# Reading a two-helix binder against the paired helices of Uxt

The target is Uxt, a prefoldin-like protein, here the version from Bilateria. The site lies across two of its helices, one near each end of the chain, and it poses a mixed chemical problem. Greasy side chains (isoleucine, phenylalanine, valine, leucine) form a strip that wants to be covered, while lysines line its edges and want a partner or at least no added positive charge. One helix also carries glutamates and a glycine, which leaves little side chain at that spot. A binder must bury the strip without mishandling the charges.

The binder is a minibinder of 65 residues. Its helix 1 and helix 2 both lie against the site. Structures and outcomes alike are computed, not measured, so whether any of these designs really binds is unknown.

Target sequence: MSSKSEQKIVKIEHFVNEKLKKDLKLTIDAGDAIYAEISEYLELQHLLEKFLEMGINGEDGMNTMVDMGCNFYVKARVPNFVKIYVDIGMGFHLEMTHDEALDYIKERTQLLNERAEVFRKKSFEIKAKIKVCLEGLREIQSLDVDERPEFRDVFS

Starting binder sequence: MSKKEEKEELIKEIEEYADIAEDFMELLEESKGSGNPSIQKTLEKAIREMIKDVARALRELIELS

Folding the sequences together gives this model.
């Protein structure tokens, strides 16, 4: 293997390590950030569904009877403190009912999943490029093995 | 990223992928003396993938213009 060929191999290795693998990491990290955002929406969805099961829907406060003993009860009112406000940009917040917020979350998570799929496909393409480049380098470096006994796949 | 920065990044990608393709093509020429068709197939595949990215980046650059 000539000195010029070794320089090309080093250059290709540098391209894989400094361009392709870094692009892959950025692409994976972008997808992971989207999945983290989806996870936060799913946690909010669970909380809102629990509020609806408890009768907290943003209309009236929750009323309950508090046992005072001796068969006496007082009616206690838990004020409705869960008004949902969604940041729609530019400092504006949109008030929503719990059902409207759940629909918003569903639409938002669907859009986020579509975007995550774009990054997943891109990461697959980058992985394929890395594989092809490394296979090419491995084949070239196998020529050095022909000058020596077996067991030498890599010599740098 | 501004439109100018996007163009500069695409130009850089075109140059990088083309340079790597040239390196693989030169290595392919050097390997022809070996008579090993597996090496030639593998190197041709790598060259083709690099050229596909040159073409993609060029298309994006034209569309951005």
């Amino acid at each position: 293997m000539s000195s010029k060929s070794e320089q090309k191999i080093v250059k290709i290795e540098h391209f894989v390590n400094e361009k392709l693998k870094k692009d892959l990491k950025l692409t994976i990290d972008a997808g992971d950030a989207i999945y983290a955002e989806i996870s936060e929406y799913l946690e909010l969805q669970h909380l809102l569904e629990k509020f609806l099961e408890m009768g907290i829907n943003g209309e009236d406060g929750m009323n309950t009877m508090v046992d005072m003993g001796c068969n006496f009860y007082v009616k206690a009112r838990v004020p409705n403190f869960v008004k949902i406000y969604v940041d729609i940009g530019m400092g504006f917040h949109l008030e929503m009912t719990h059902d409207e917020a759940l629909d918003y979350i569903k639409e938002r998570t669907q859009l986020l999943n579509e975007r995550a799929e774009v990054f997943r496909k891109k990461s697959f393409e980058i992985k394929a490029k890395i594989k092809v480049c490394l296979e090419g380098l491995r084949e070239i470096q196998s020529l050095d093995v022909d000058e020596r006994p077996e067991f030498r796949d890599v010599f740098s | 990223m501004s439109k100018k920065e996007e163009k500069e990044e695409l130009i850089k990608e075109i140059e990088e992928y083309a340079d790597i393709a040239e390196d693989f093509m030169e290595l392919l020429e050097e390997s022809k003396g070996s008579g090993n068709p597996s090496i030639q197939k593998t190197l041709e595949k790598a060259i083709r993938e690099m050229i596909k990215d040159v073409a993609r980046a060029l298309r994006e650059l034209i569309e951005l213009s």

In the starting model, binder helix 1 places Tyr17, Ile20, Phe24 and Leu27 along the greasy strip, around target Phe15, Ile12, Cys133 and Ile140. Its acids, among them Glu13, Asp19, Asp23, Glu26 and Glu30, pair with target lysines. Binder helix 2 adds Ile39, Thr42, Leu43 and Met50 against the target's C-terminal helix, and Asp53 pairs with target Lys129. This is the first incumbent, the design that each candidate modifies and is compared with until another replaces it.

## Candidate 1: E26Q/L43N

One substitution falls on each binder helix, and together they are predicted to be deleterious; the incumbent stays. In the incumbent, binder Glu26 forms a salt bridge with target Lys8. Gln26 still touches that lysine but has no charge to pair with it. Asn43 keeps Leu43's neighbors, target Gly136 and Ile140, while offering them a polar amide instead of a greasy side chain. A plausible inference is that the pair gives up favorable charge and greasy character, though the two effects cannot be separated.

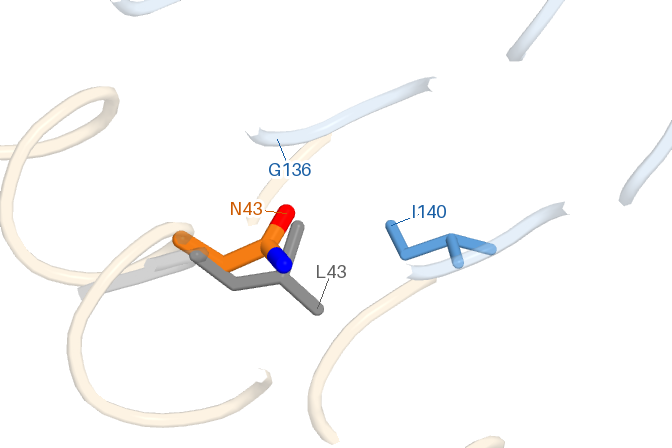
Close-up of L43N, with the old side chain in gray, the new one in orange, and target Gly136 and Ile140 in blue. Only one of the repeated predictions is pictured each time, with dashes for its possible hydrogen bonds; the discussion ignores those that don't recur across predictions.

## Candidate 2: E26Q/M50E

E26Q returns, now joined by a substitution in the second half of helix 2. The pair is predicted to destabilize the complex strongly, and the incumbent is kept. Binder Met50 normally rests against target Cys133. With these substitutions the model no longer settles on a reliable placement, so there are no new contacts to interpret. Placing a negative charge where a greasy side chain sat is a likely contributor, but E26Q is present too.

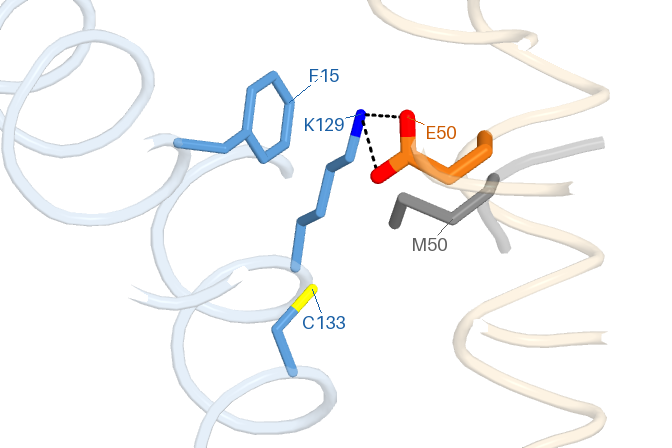
Close-up of M50E, with target Phe15, Lys129 and Cys133.

## Candidate 3: E13D/Y17L

Both substitutions sit in the first half of helix 1. The predicted effect is negative, and the incumbent remains. Asp13 retains the salt bridge that Glu13 makes with target Lys19. Leu17 still covers target Phe15, as Tyr17 does, but the hydrogen bond to target Lys129 is gone. Leucine's side chain has no polar group to replace it, which may explain part of the loss. Elsewhere, binder Met50 also loses its contact with target Cys133.

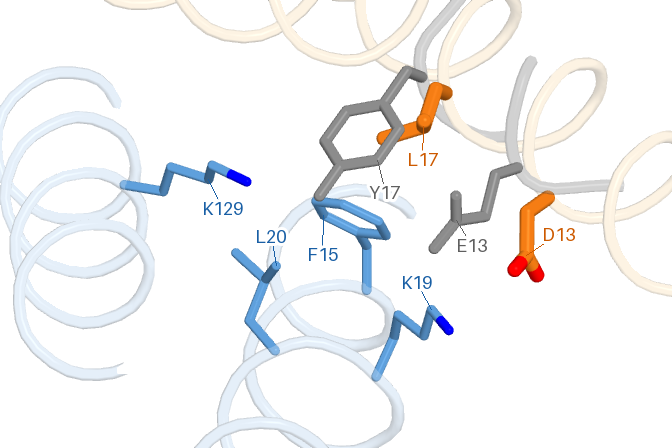
Close-up of Y17L and E13D, with target Phe15, Lys19, Leu20 and Lys129.

## Candidate 4: D23I/S38K/K45L

This candidate changes the middle of helix 1 and two positions in the first half of helix 2. It is expected to enhance affinity and becomes the new incumbent. Asp23 touches target Lys8 and Ile12 and pairs with Lys11; Ile23 gives up the charge pairing but lies against all three. Lys38 gains a salt bridge with target Glu139, which Ser38 hardly reaches. Leu45 has less contact with target Val132 than Lys45 had. The gain may come from better greasy cover at 23 together with the new charge pair at 38, but no single substitution can claim it.

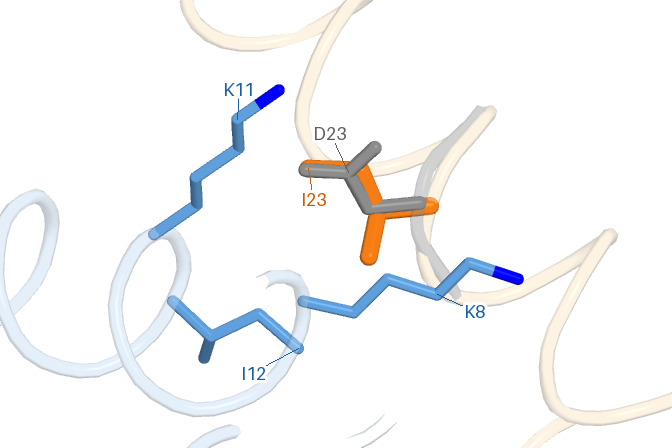
Close-up of D23I, with target Lys8, Lys11 and Ile12.

## Candidate 5: F24Y/L27M/A46E

Two neighboring turns of helix 1 change along with one position in helix 2. The combination is predicted to be highly deleterious, so the incumbent stands. The binder also settles differently on the target, which makes a contact-by-contact comparison unsafe. Phe24 sits against target Ile12 and Cys133 in the incumbent; in the new placement Tyr24 meets Val132, and Met27 takes over Ile12 and Cys133 while also touching Gly136 and Ile140. Glu46 remains at the margin of Val132. Added polarity at 24 and charge at 46 may disfavor the original arrangement, but the model does not say which matters more.

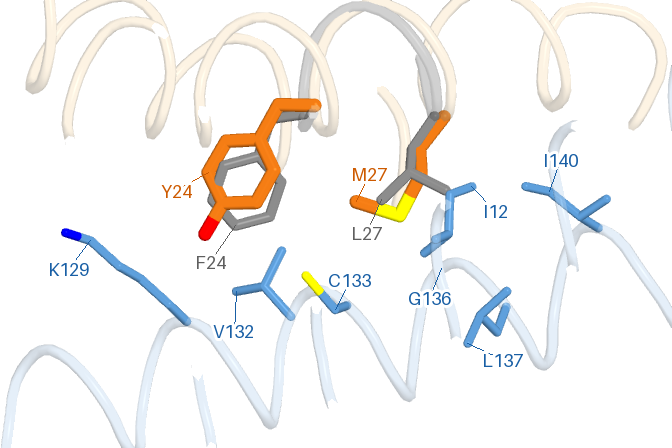
Close-up of L27M and F24Y, the old binder laid onto the new pose, with target Ile12, Lys129, Val132, Cys133, Gly136, Leu137 and Ile140.

## Candidate 6: E26R/I39R/D53E

One substitution is in helix 1 and two are in helix 2. Together they are expected to reduce affinity greatly; the incumbent is retained. Before the change, binder Glu26 pairs with target Lys8, Ile39 covers Glu139 and Leu143, and Asp53 pairs with Lys129. Afterward no dependable placement emerges. D53E preserves the negative charge, so suspicion falls more naturally on the arginines, one of which brings positive charge toward Lys8. That remains an inference from a triple change.

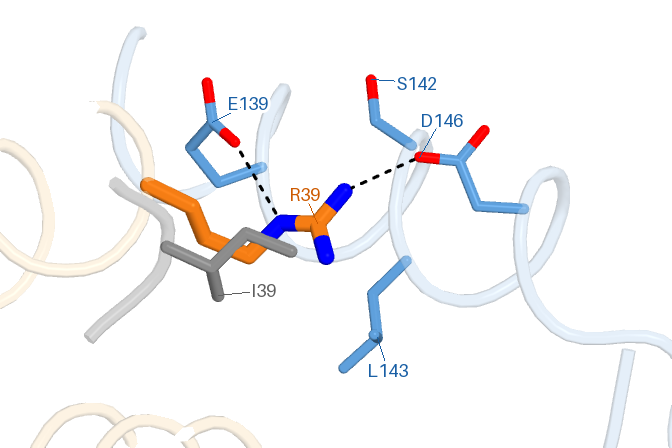
Close-up of I39R, with target Glu139, Ser142, Leu143 and Asp146.

## Candidate 7: I23T/L27M

Both substitutions lie on helix 1, one turn apart. They are predicted to be neutral, and the incumbent does not change. Thr23 keeps Ile23's contacts with target Lys8, Lys11 and Ile12 and adds a hydrogen bond to Lys11. Met27 keeps Leu27's contacts with Lys8 and Ile140 and also reaches Ile12. The preserved contacts fit the flat outcome, although a small gain at one position could be hiding a small loss at the other.

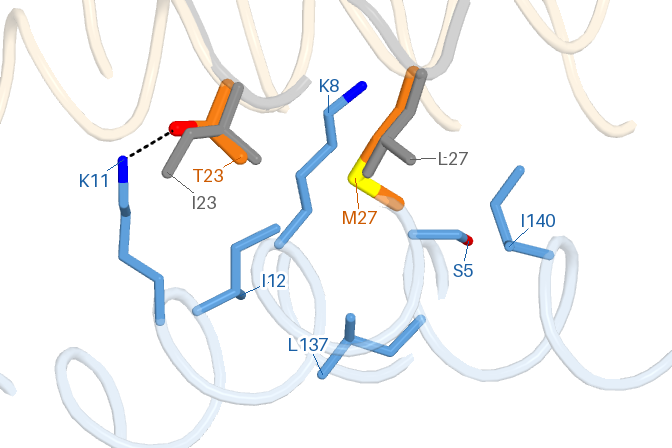
Close-up of L27M and I23T, with target Ser5, Lys8, Lys11, Ile12, Leu137 and Ile140.

## Candidate 8: F24V/A46L

Here a helix 1 side chain shrinks and a helix 2 side chain grows. The predicted effect is negative, leaving the incumbent in place. Phe24 fills space beside target Ile12 and Cys133, whereas Val24 only grazes Ile12. Leu46 does gain contact with target Val132 and Cys133, but binder Leu27 loses Ile140 and Met50 loses Cys133. The likeliest reading is that the larger side chain at 46 does not make up for the ring missing at 24.

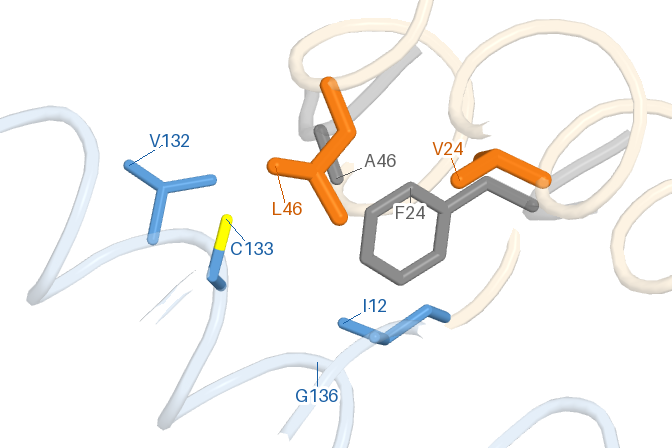
Close-up of F24V and A46L, with target Ile12, Val132, Cys133 and Gly136.

## Candidate 9: D53T/A57N

Both substitutions are in the later part of helix 2. The pair is predicted to stabilize the complex, and this candidate becomes the incumbent. The contacts do not readily explain why. Asp53 has a salt bridge with target Lys129, and Thr53 replaces it with a hydrogen bond. Position 57 has no lasting target contact before or after. Around them, binder Glu16 gains a salt bridge with Lys19, while Ala46 gains Val132 and Met50 gains Lys129. Against that, Tyr17 loses its hydrogen bond to Lys129 and Ile20 loses Ile12.

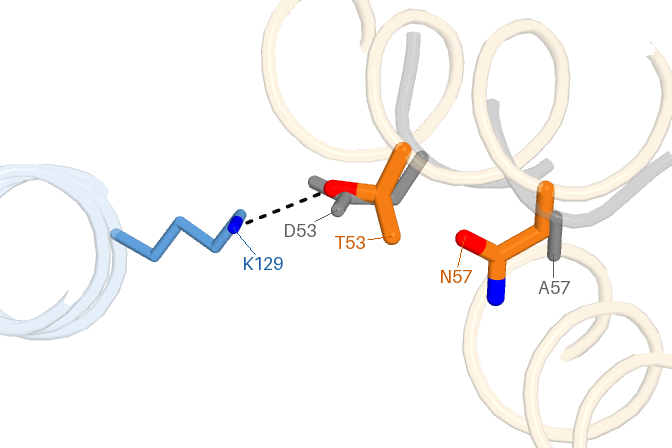
Close-up of D53T and A57N, with target Lys129.

## Candidate 10: K38R/R56D

The substitutions fall near the two ends of helix 2. The computed outcome is neutral, so the incumbent carries on. Arg38 keeps the positive charge and the salt bridge with target Glu139. At 56, aspartate abandons the salt bridge that Arg56 makes with target Glu125, but it also removes a positive charge from near Lys129. Those opposing effects may roughly cancel.

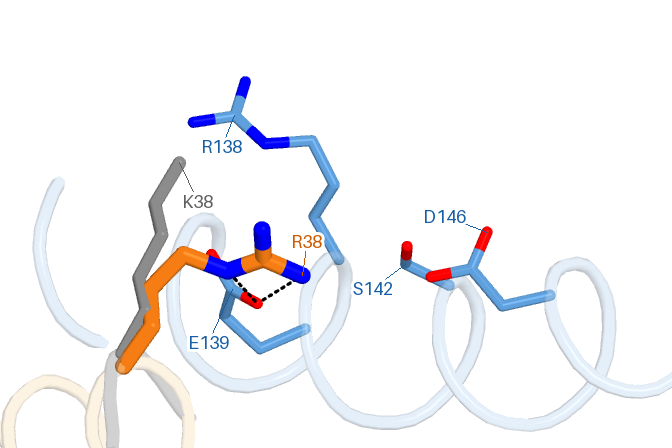
Close-up of K38R, with target Arg138, Glu139, Ser142 and Asp146.

## Candidate 11: S34I/A46R

One substitution is at the end of helix 1, the other in the middle of helix 2. The pair is predicted to be strongly deleterious, and the incumbent holds. Ser34 sits at the fringe of target Leu143, and Ala46 rests against Val132. The changed binder has no reliably modelled placement. A bulky charged side chain suits the greasy surroundings of Val132 poorly, which makes A46R a reasonable suspect, but S34I is not cleared.

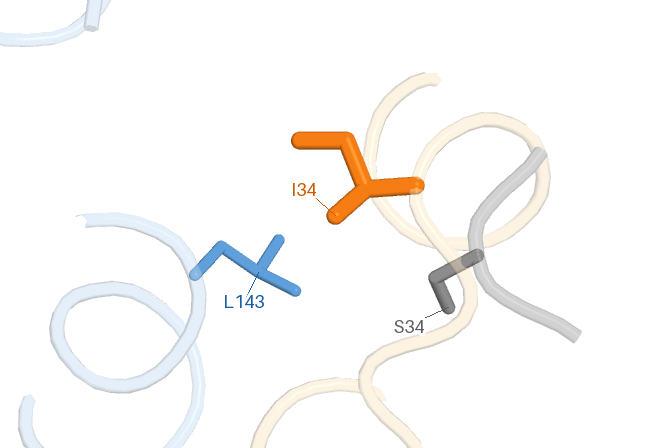
Close-up of S34I, the variant laid onto the earlier design's pose, with target Leu143.

## Candidate 12: I23V/S34D

This pair trims a greasy side chain in helix 1 and adds an acid at that helix's end. It is predicted to be neutral; the incumbent is unchanged. Val23 holds on to target Lys8, Lys11 and Ile12, just as Ile23 does. Asp34 makes fuller contact with Leu143 than Ser34. Nearby shifts are small: binder Ile20 gains Lys11, and Leu43 loses Gly136. Similar contacts at 23 are consistent with the result.

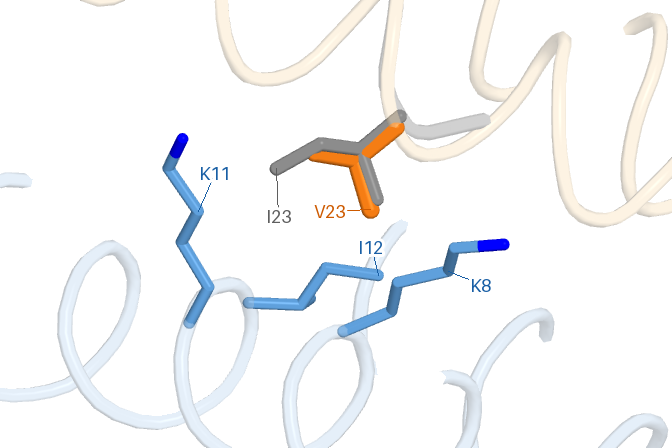
Close-up of I23V, with target Lys8, Lys11 and Ile12.

## Candidate 13: I20M/E49Q/M50L

One helix 1 position and two adjacent helix 2 positions change. The trio is expected to reduce affinity, and the incumbent survives. Met20 keeps Ile20's contact with target Phe15 and adds Ile12. Gln49 stays beside Val132 as Glu49 did. The visible loss is at 50: Met50 reaches Phe15, Lys129 and Cys133, but Leu50 keeps only Phe15. The shorter side chain may be the problem, though the other two substitutions are not ruled out.

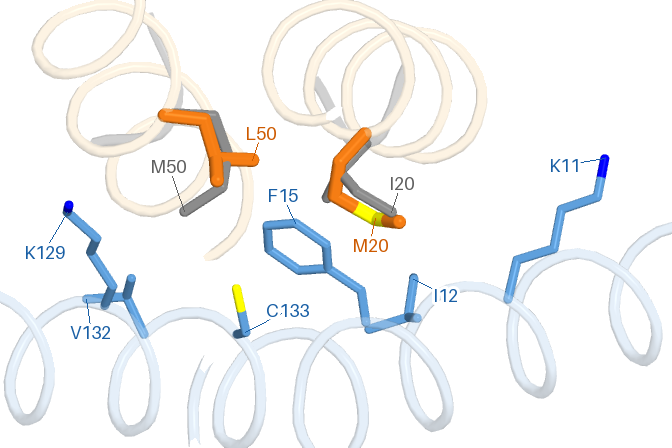
Close-up of I20M and M50L, with target Lys11, Ile12, Phe15, Lys129, Val132 and Cys133.

## Candidate 14: Y17F/L43Q

Each helix takes one substitution, and the pair is predicted to be deleterious. The incumbent therefore remains. Phe17 keeps all of Tyr17's contacts, with target Phe15, Leu20 and Lys129. Gln43 fares less well: it loses Gly136 and has only marginal contact with Ile140. The contacts thus point toward the polar replacement at 43, without proving that the lost hydroxyl at 17 is harmless.

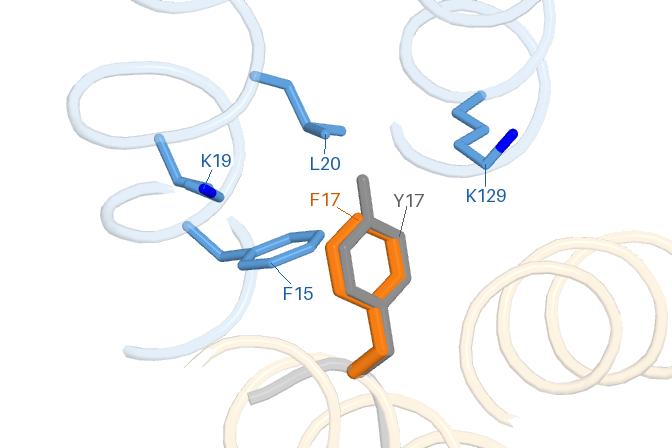
Close-up of Y17F, with target Phe15, Lys19, Leu20 and Lys129.

## Candidate 15: L27F/E49V

A larger greasy side chain enters helix 1, and an acid in helix 2 gives way to valine. The predicted effect is positive, and this candidate becomes the incumbent. Leu27 touches target Lys8 and Ile140; Phe27 keeps both and adds Ser5 and Ile9. Val49 stays against Val132 and also meets Lys129. Binder Tyr17 regains its hydrogen bond to Lys129, while Glu30 loses its salt bridge with Lys8. Broader greasy cover is a sensible inference for the gain, shared between the two substitutions.

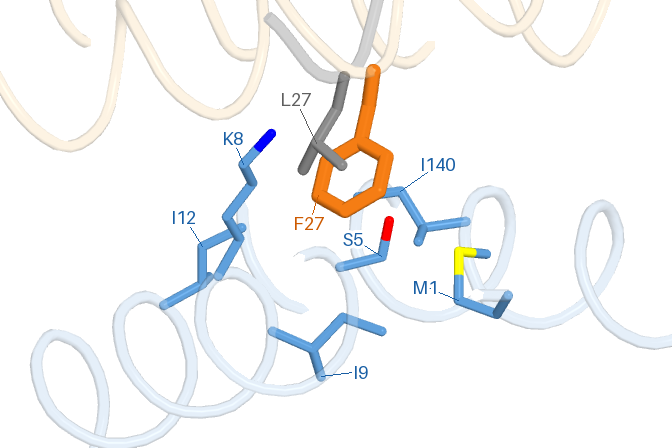
Close-up of L27F, with target Met1, Ser5, Lys8, Ile9, Ile12 and Ile140.

## Candidate 16: E16Q/I39L

The substitutions lie in the first half of helix 1 and at the start of helix 2. Their predicted effect is neutral, and they are not carried forward. Gln16 keeps Glu16's contact with target Phe15 and adds Lys19. Leu39 retains Glu139 but exchanges Leu143 for Ile140. One greasy side chain replacing another of similar size at 39 fits the lack of change.

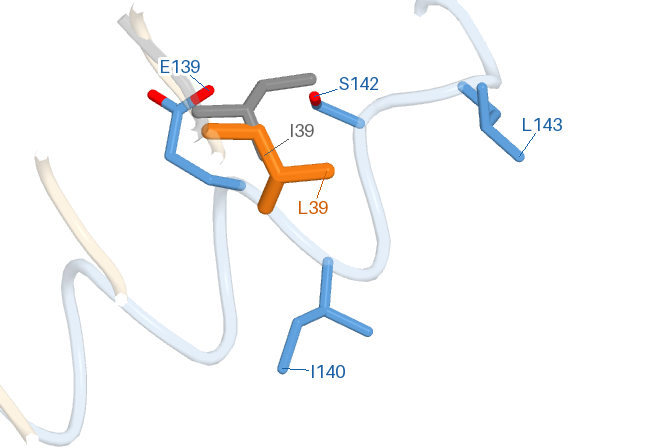
Close-up of I39L, with target Glu139, Ile140, Ser142 and Leu143.

## The overall best design

The best design is the incumbent set by L27F/E49V, which also carries D23I/S38K/K45L and D53T/A57N. Relative to the starting binder, it is predicted to be strongly beneficial.

Final binder sequence: MSKKEEKEELIKEIEEYADIAEIFMEFLEESKGSGNPKIQKTLELAIRVMIKTVARNLRELIELS

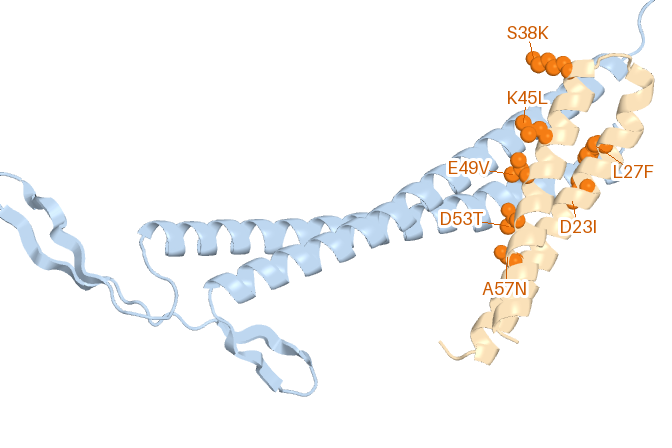
The whole final complex, with the target in pale blue, the binder in pale orange, and side chains that differ from the start as orange spheres.

## What this target wants from a binder

The predictions favor a continuous greasy face on binder helix 1. Position 24 is best served by phenylalanine, set among target Ile12, Cys133, Gly136 and Ile140; candidates with tyrosine or valine there do worse, always with other changes present. Position 27 accepts leucine or methionine, and phenylalanine appears in a gain shared with E49V. At 23, isoleucine arrives in a favorable triple, while threonine and valine appear in neutral pairs, so modest side chains that cover Lys8, Lys11 and Ile12 all seem workable. Tyrosine is the safest choice at 17, beside target Phe15 and Lys129, since both replacements occur in weaker candidates.

On binder helix 2, the predictions favor leucine at 43, near Gly136 and Ile140; both amides tried there accompany losses. Methionine at 50 reaches more of the target than leucine, and glutamate there coincides with a severe loss. Position 39 tolerates isoleucine or leucine, whereas arginine appears in a severe failure. Valine at 49 suits the area around Val132 and Lys129, again with credit shared. Small alanine at 46 is the cautious choice, because glutamate, leucine and arginine all appear in weaker candidates.

Charge works best at the edges. The predictions favor keeping glutamate at 26 opposite target Lys8, and a positive side chain at 38 opposite Glu139, where lysine and arginine both serve. Yet not every salt bridge is worth defending: D23I and D53T each give one up within a candidate that improves. What to avoid is polar or charged groups pushed into the greasy strip, and positive charge aimed at the target's lysines. Because every candidate combines substitutions, these are well-supported leanings, not isolated effects.